# Side-chain replacements in a minibinder for molybdopterin synthase

The target is the catalytic subunit of a bacterial molybdopterin synthase, an enzyme of molybdenum cofactor biosynthesis.

Target sequence: MEHITDQVLDPEVLKRETENPTCGALVVFEGTVRNHHRGRQVQRMEYTAYKPLAERVLQELEEETKQRFGVVECRIVHRIGELAIGEASVVIVVRSAHRGDAFDAAEWAIDTLKQRVPIWKNDFYTDGTRAYQDGVPLSACGSGEHDSTASDSASSRGS

The site centers on the target's strand residue W120. Around it lie T48, Y50, L53, the R116 to P118 stretch and Y132, with the charged E60 and R130 nearby. The 64-residue binder presents a four-stranded sheet to this surface, and its Y48 makes a backbone hydrogen bond to target W120.

Starting binder: DDYDDSRIELIVYEKGDMLLVVLFERVGDEKYVQGAAFARNGKVLALYKDYEKAKKEVEEIINQ

Here is the predicted structure of the unmutated complex.
Amino acid sequence: MEHITDQVLDPEVLKRETENPTCGALVVFEGTVRNHHRGRQVQRMEYTAYKPLAERVLQELEEETKQRFGVVECRIVHRIGELAIGEASVVIVVRSAHRGDAFDAAEWAIDTLKQRVPIWKNDFYTDGTRAYQDGVPLSACGSGEHDSTASDSASSRGS
Amino acid sequence: DDYDDSRIELIVYEKGDMLLVVLFERVGDEKYVQGAAFARNGKVLALYKDYEKAKKEVEEIINQ
């Protein structure tokens, strides 16, 4: 299954591919492009990744999510390239016997994706500047002592 | 003109089982590190989305 694509994401594909009569719960998460970020108007957004590495990391994240929460299915697809306002950048589908595990798994998966997966977001603002999403070094994410006091790396490139 | 040449590039450096993925913004003939990932055998060991931290880490590796 492809985890990284430059095509428009369709959650119905993942929902159909994960159908399982033993599951009573389905959670679908979509991360969508918003028209603003940190008070500034976003014109468009671009995601960049080295596909072979990002796909490997996403595949491992799917398996870890299933093992950690005991869910039956966890499928993740992330879009790369240029996205318009309102388009989905990521879709996560979780299926489990009961709803609690599905909600917990979906939330953990998206939070962990943002921390571990080598996918970079570049926002293009209406004032002609760009910004990259702030990140945290992977070693800090795995140590258990990580905090959110690391310096932000917001950048603005004037024109 | 430099502002017309600005774009985002990925450059992949590979040595044995180590992989360094570096995200650059290219402006004319100059490249500015914007992010990096270090991996071994497909496992990400470090991921930097902060351009200041990414720049520092990449420069330290290159200078060794």

All structures and binding effects here come from computation, not measurement. Each variant is built on and compared with the working design, meaning the best one so far.

## R40K and L47P

Binder R40 has no steady contact, while L47, on the fourth strand, packs against target R116, V117, P118 and W120. Think of this pair as a predicted downgrade to binding. No reliable pose emerges. Proline lacks a backbone NH and may distort the strand that hydrogen-bonds to the target.

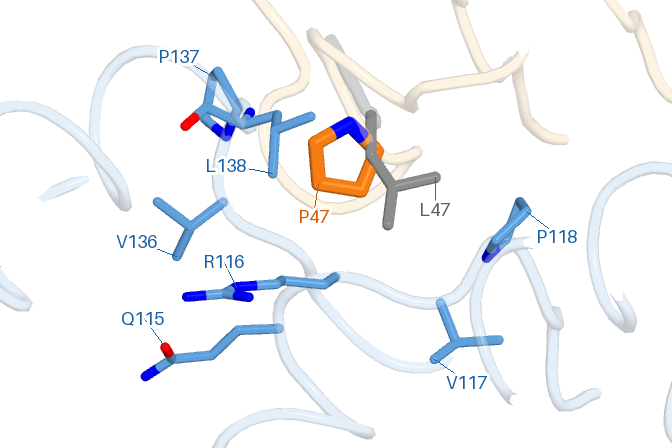
L47P overlaid on the earlier pose near target R116 to P118, with the old side chain gray, the new one orange and target residues blue. Here and below, any dashes link polar atoms that lie close in one sampled model; the text follows the consensus of the predictions, so the two can differ.

## L10I and L47S

Binder L10, on the first strand, rests on target T48, A49 and Y50, and L47 covers the patch around target P118. These replacements seem to hurt predicted binding, and the pose is uncertain. Small, polar serine probably cannot supply leucine's hydrophobic packing.

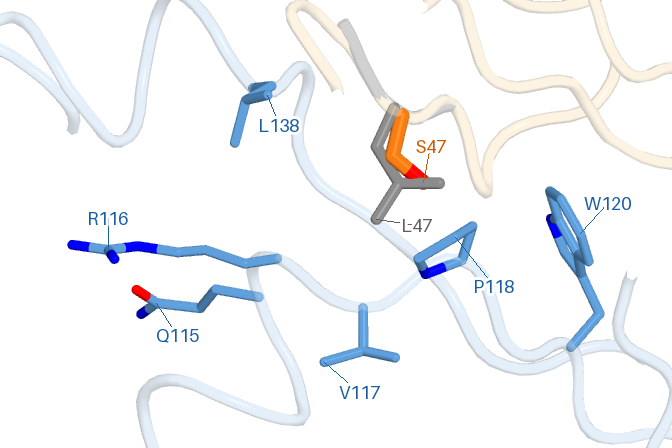
L47S overlaid on the earlier pose, beside target R116 to P118 and W120.

## L10F, A37S and L47F

The same two leucines change along with binder A37, which touches target W120 from the third strand. The thing to know about this set is that it greatly weakens the modelled interaction. With no dependable pose, I can only suspect crowding by a ring or an unsatisfied hydroxyl near the tryptophan.

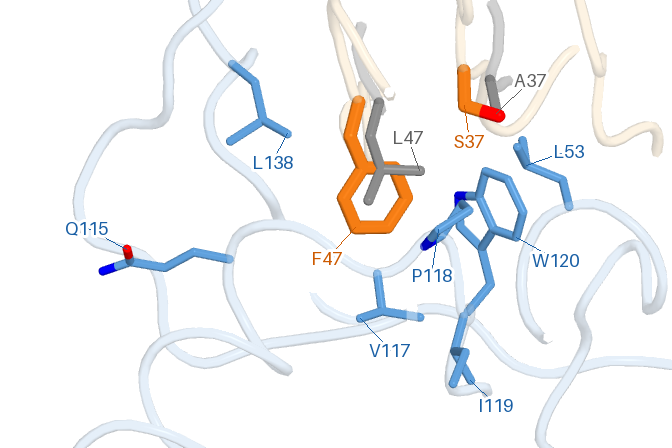
L47F and A37S with target residues including L53, P118 and W120.

## V44Y, A46F and K49H

Binder V44 packs on target L53 and P118, and A46 grazes target L138. The binder's loop residue K49 hydrogen-bonds to the target backbone at K114 and I119 and lies against W120 and Q133 to G135. Count this as a step down in predicted binding. The placement is unresolved, but histidine may lack lysine's reach, and the two larger rings may not fit.

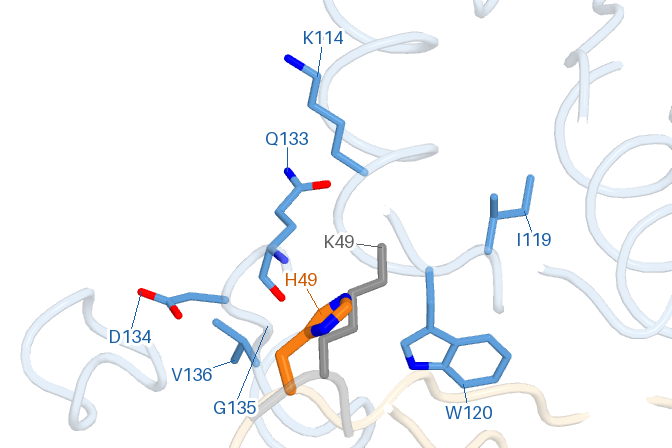
K49H overlaid on the earlier pose, near target K114, I119 and W120.

## E25Y and V44D

Binder E25, on the second strand, forms a salt bridge with target R130, while V44 sits against target L53 and P118. Computed binding suffers badly, and no trustworthy pose results. Tyrosine gives up the charge pair and aspartate brings charge to a hydrophobic spot, so either could be responsible.

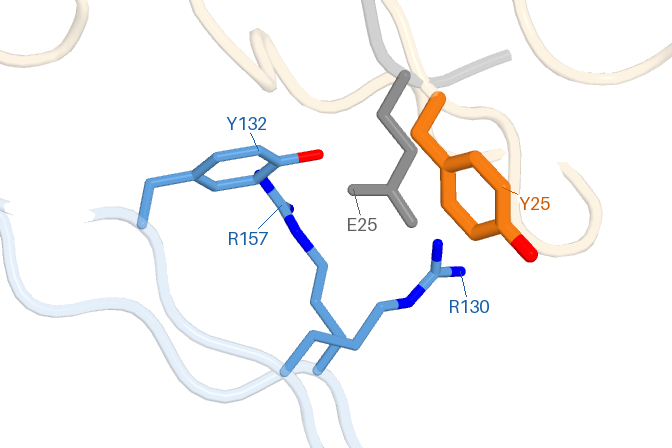
E25Y overlaid on the earlier pose, with target R130 and Y132.

## Q34D and D50E

Binder Q34, on the third strand, packs on target Y132, and the binder's loop residue D50 just brushes target G135. The pair weakens the predicted interaction. There is no firm pose to explain it, though a short, charged aspartate may cover the tyrosine ring poorly.

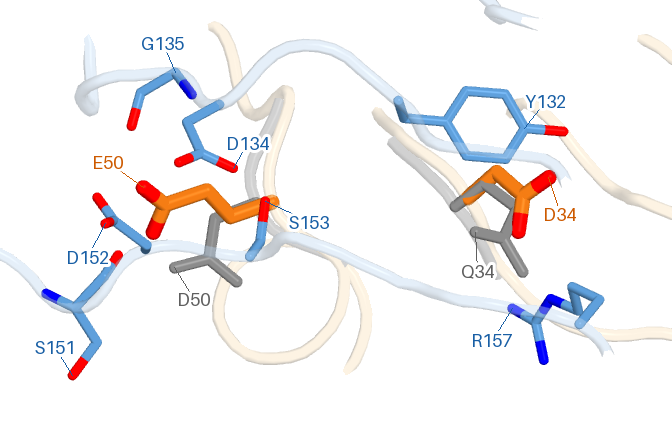
D50E and Q34D overlaid on the earlier pose, near target Y132, D134 and G135.

## L10Q, V44F and Y51N

Binder L10 contacts target T48 to Y50, V44 contacts target L53 and P118, and Y51, in the binder's helix, has no steady partner. Think of this trio as a major downgrade in predicted binding. The pose is unsettled. Added polarity at 10 and added bulk at 44 are both plausible causes.

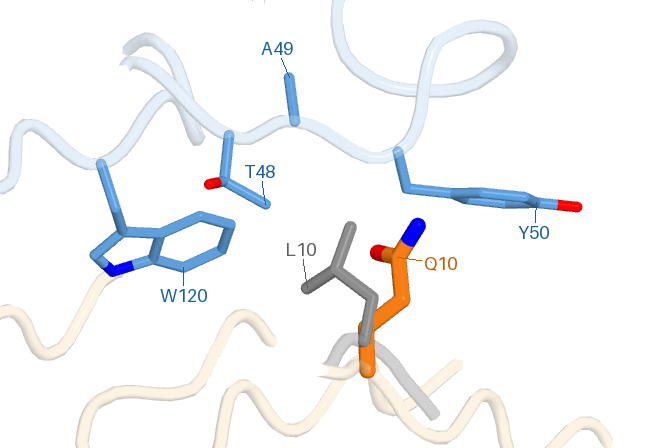
L10Q overlaid on the earlier pose, beside target T48 to Y50 and W120.

## I8A, A37F and G42Y

Binder I8 packs on target T48 and Y132, and A37 on target W120. The binder's loop residue G42 lightly touches target L53, R56 and E60. This combination looks very harmful to modelled binding and yields no convincing pose. It may remove useful packing at 8 while forcing rings into tight spaces.

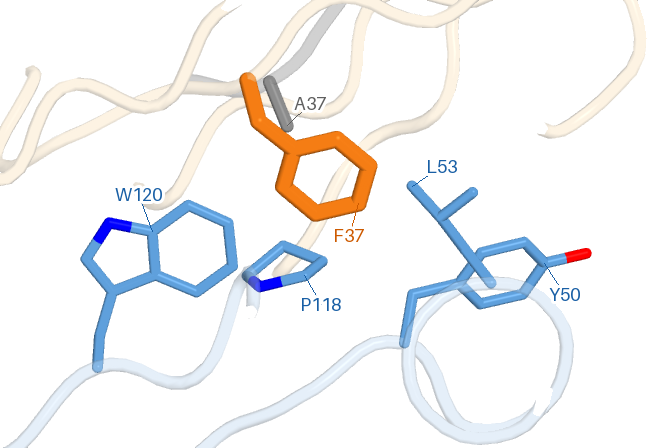
A37F overlaid on the earlier pose, among target Y50, L53, P118 and W120.

## E25D, V44T and L45I

Binder E25 pairs with target R130, V44 packs on target L53 and P118, and L45 skims target L138 and S139. Together these replacements leave the predicted interaction about where it was, and they are not kept.

In a shifted pose, binder D25 retains the salt bridge, T44 packs on target R116 and hydrogen-bonds to its backbone, and I45 has no steady contact. Packing on target A49, L53 and W120 thins elsewhere, perhaps cancelling the new bond.

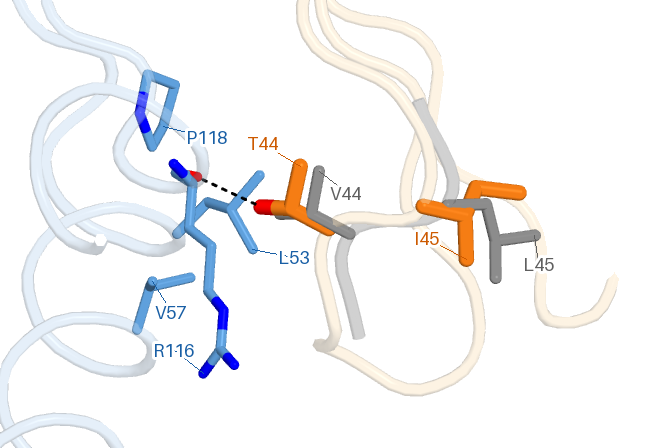
V44T and L45I near target L53, R116 and P118, with the old binder overlaid on the new pose.

## L23F, V44I and L45I

Binder L23, on the second strand, touches target T48, W120 and Y132. V44 again starts on target L53 and P118, with L45 at the margin. This one is a downgrade in computed binding, with no clear pose. Since L45I also appears in a neutral variant, extra bulk at 23 or 44 is the likelier problem.

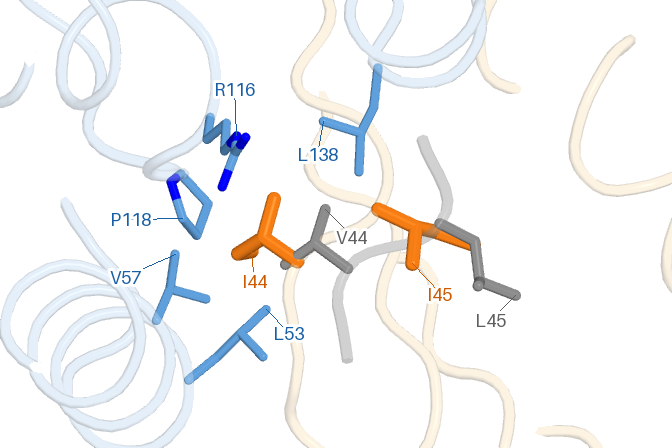
V44I and L45I overlaid on the earlier pose, near target L53, P118 and L138.

## L10I, L23F and K43R

Binder L10 and L23 share contact with target T48, and K43, on the fourth strand, makes a salt bridge to target E60. The replacements appear to hurt predicted binding, and the binder cannot be placed confidently. Arginine preserves the charge, so suspicion falls more on L23F, common to both of these weaker variants.

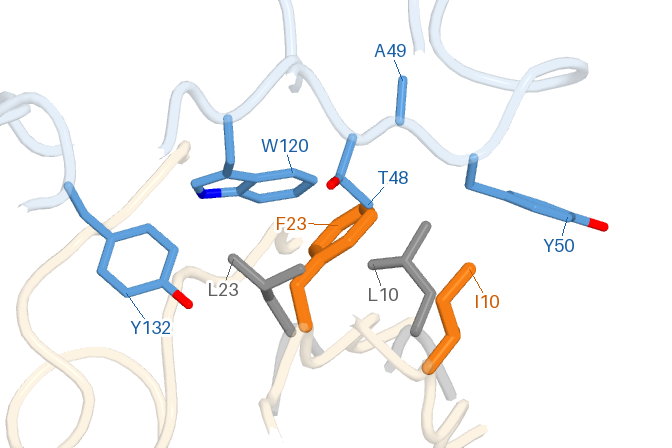
L10I and L23F overlaid on the earlier pose, with target T48, Y50, W120 and Y132.

## L10I, Q34V and Y51M

Binder L10 lies on target T48 to Y50, Q34 lies on target Y132, and Y51 has no consistent contact. The modelled interaction is essentially unchanged, so the starting binder remains the working design.

Binder I10 keeps target T48 and Y50, V34 keeps target Y132, and M51 finds no partner. The pose moves and sheds some packing on target W120, Y132 and P137. Isoleucine seems tolerable at 10, which points to its companions in the earlier losses.

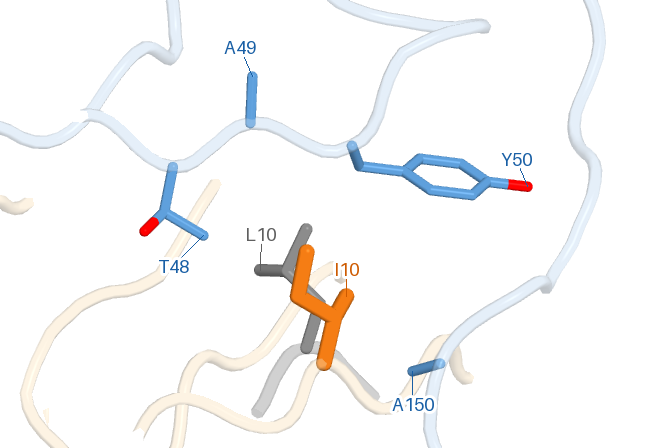
L10I beside target T48 to Y50, with the old binder overlaid on the new pose.

## D1S and Y51P

Neither binder D1, at the N terminus, nor Y51 touches the target steadily. Think of the pair as an upgrade to predicted binding. It becomes the working design.

Binder S1 stays free, while P51 packs on target G135. As the pose shifts, binder K31 gains a backbone-to-backbone hydrogen bond with target L138, and packing appears at I8 and E25 but declines at L23, Y48 and K49. Proline may steady the start of the helix against the target loop, although its effect is not isolated.

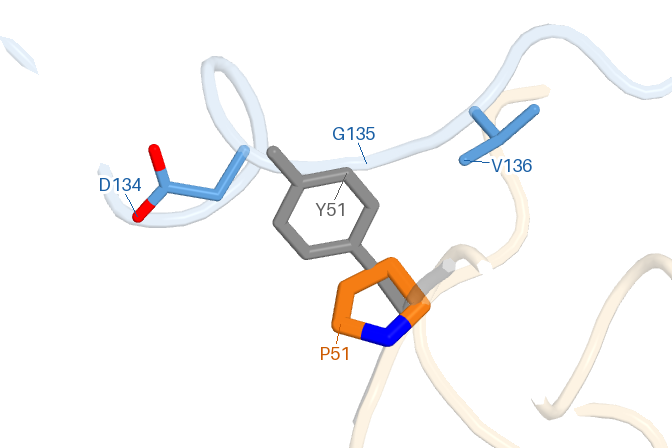
Y51P near target D134 to V136, with the old binder overlaid on the new pose.

## V12K, G35K and E59P

Binder V12, on the first strand, packs on target Y50. Binder G35 and E59 only graze target W120 and A140, respectively. These replacements appear to cost a great deal of predicted binding.

Binder K12 packs on and hydrogen-bonds to target Y50, K35 meets target W120, and P59 meets target C141. But the pose shifts, breaking the hydrogen bonds from binder Y48 to target W120 and from K49 to target I119, and Q34 leaves target Y132. Lysine at 35 may pry the interface apart, and proline may disrupt the helix.

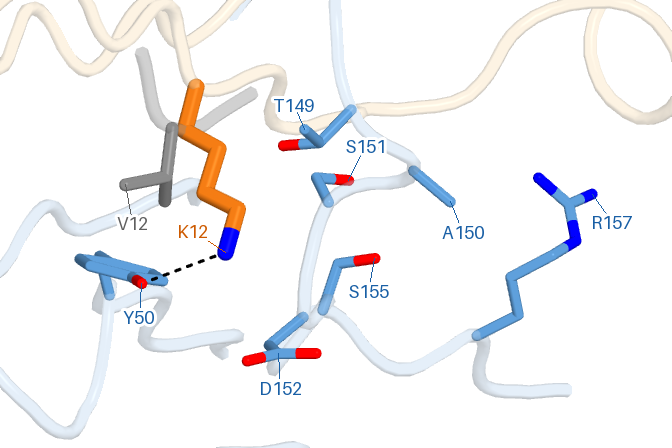
V12K with target Y50 and nearby residues including T149 to D152.

## L10F, Q34R and D50N

In the working design, binder L10 packs on target T48 and Y50, Q34 packs on target Y132, and D50 has no steady contact. This set greatly strengthens the predicted interaction and is carried forward.

Binder F10 spans target T48, A49, Y50 and W120, and N50 hydrogen-bonds to the backbone of target D134. R34 holds target Y132 despite the like charge of target R130 nearby. The pose adjusts, bringing binder P51 onto target Y132 while I8 and L19 lose contacts.

The ring probably fills the aromatic patch better, and neutral asparagine may suit the acidic loop, but the credit is shared. L10F's earlier poor showing came with A37S and L47F, in a different background.

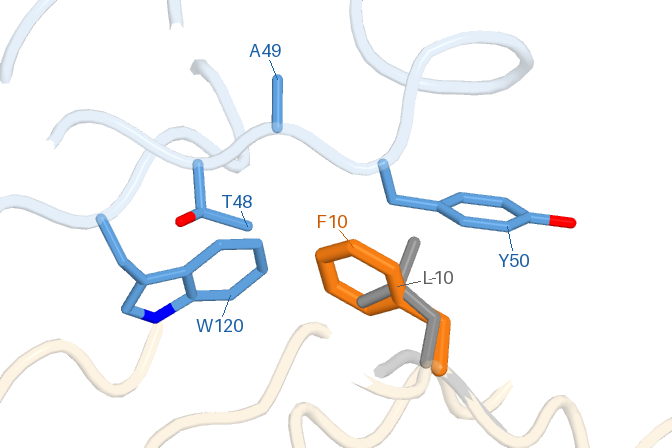
L10F among target T48, A49, Y50 and W120, with the old binder overlaid on the new pose.

## D5P and F10Q

The binder's loop residue D5 sits near the like-charged target E46, and F10 bridges target T48 to Y50 and W120. The pair is a step backward for computed binding and is dropped.

Binder P5 has no steady contact. In the shifted pose, Q10 keeps target Y50 and hydrogen-bonds to the backbone of target A49, but misses T48 and W120. The lost ring packing likely outweighs both that bond and the relief of charge repulsion.

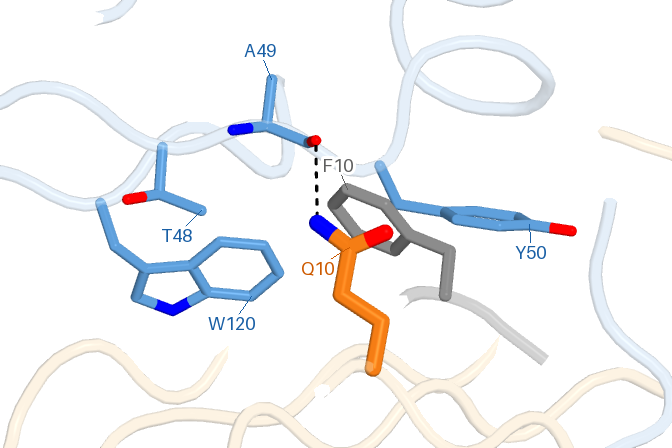
F10Q with target T48, A49, Y50 and W120.

## R7I and P51D

The binder's loop residue R7 forms a salt bridge with target E46, close to the like-charged target R130. Binder P51 packs on target Y132 and G135. Replacing both looks severely damaging to predicted binding.

Neither new residue holds a steady contact, though binder K49 regains its bond to the backbone of target I119 as the pose moves. Losing the salt bridge, the proline packing or both is the probable cause.

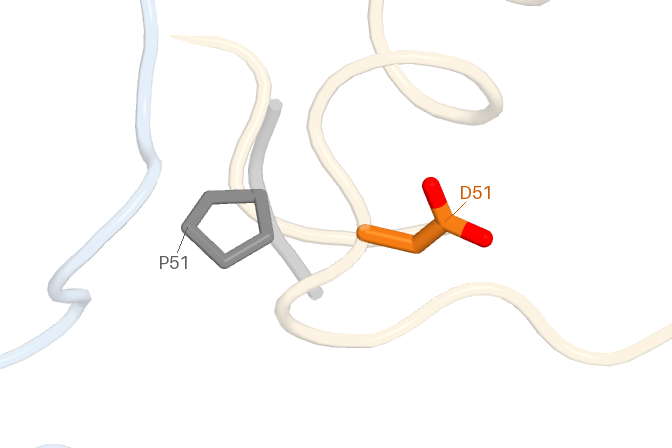
P51D with the old binder overlaid on the new pose and no target residue close enough to draw.

## The best design and what this target wants

The best design carries D1S, L10F, Q34R, D50N and Y51P. Its predicted binding is far better than the start's, and its interface is modelled with confidence.

Final binder: SDYDDSRIEFIVYEKGDMLLVVLFERVGDEKYVRGAAFARNGKVLALYKNPEKAKKEVEEIINQ

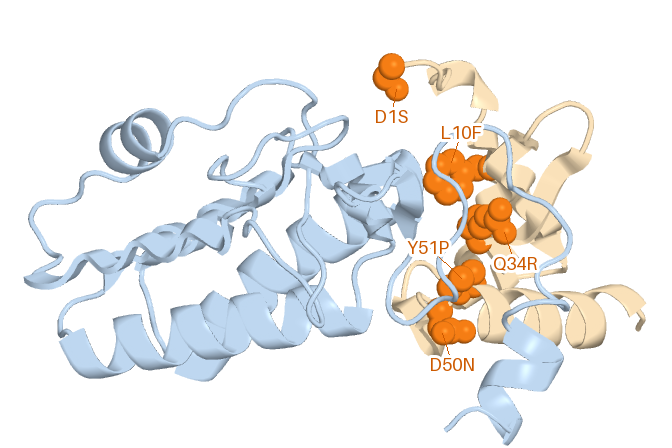
The final complex, with the target pale blue, the binder pale orange and side chains that differ from the start as orange spheres.

The predictions favor a closely fitted hydrophobic face around target Y50 and W120. On the binder, that means phenylalanine at 10, leucine at 23 and 47, small residues at 35 and 37, and a compact valine at 44, where threonine also appears tolerable. Binder Y48's backbone bond to target W120 and K49's reach to the target backbone look worth preserving.

At the rim, they favor binder R7 opposite target E46, an acid at 25 opposite target R130, and K43 opposite target E60. Binder R34, N50 and P51 suit the target's Y132 to G135 loop.

They disfavor glutamine at binder position 10, extra bulk at 23, 35, 37 or 44, charge at 44, and proline, serine or phenylalanine at 47. Every variant combines replacements, so these position-by-position preferences remain inferences.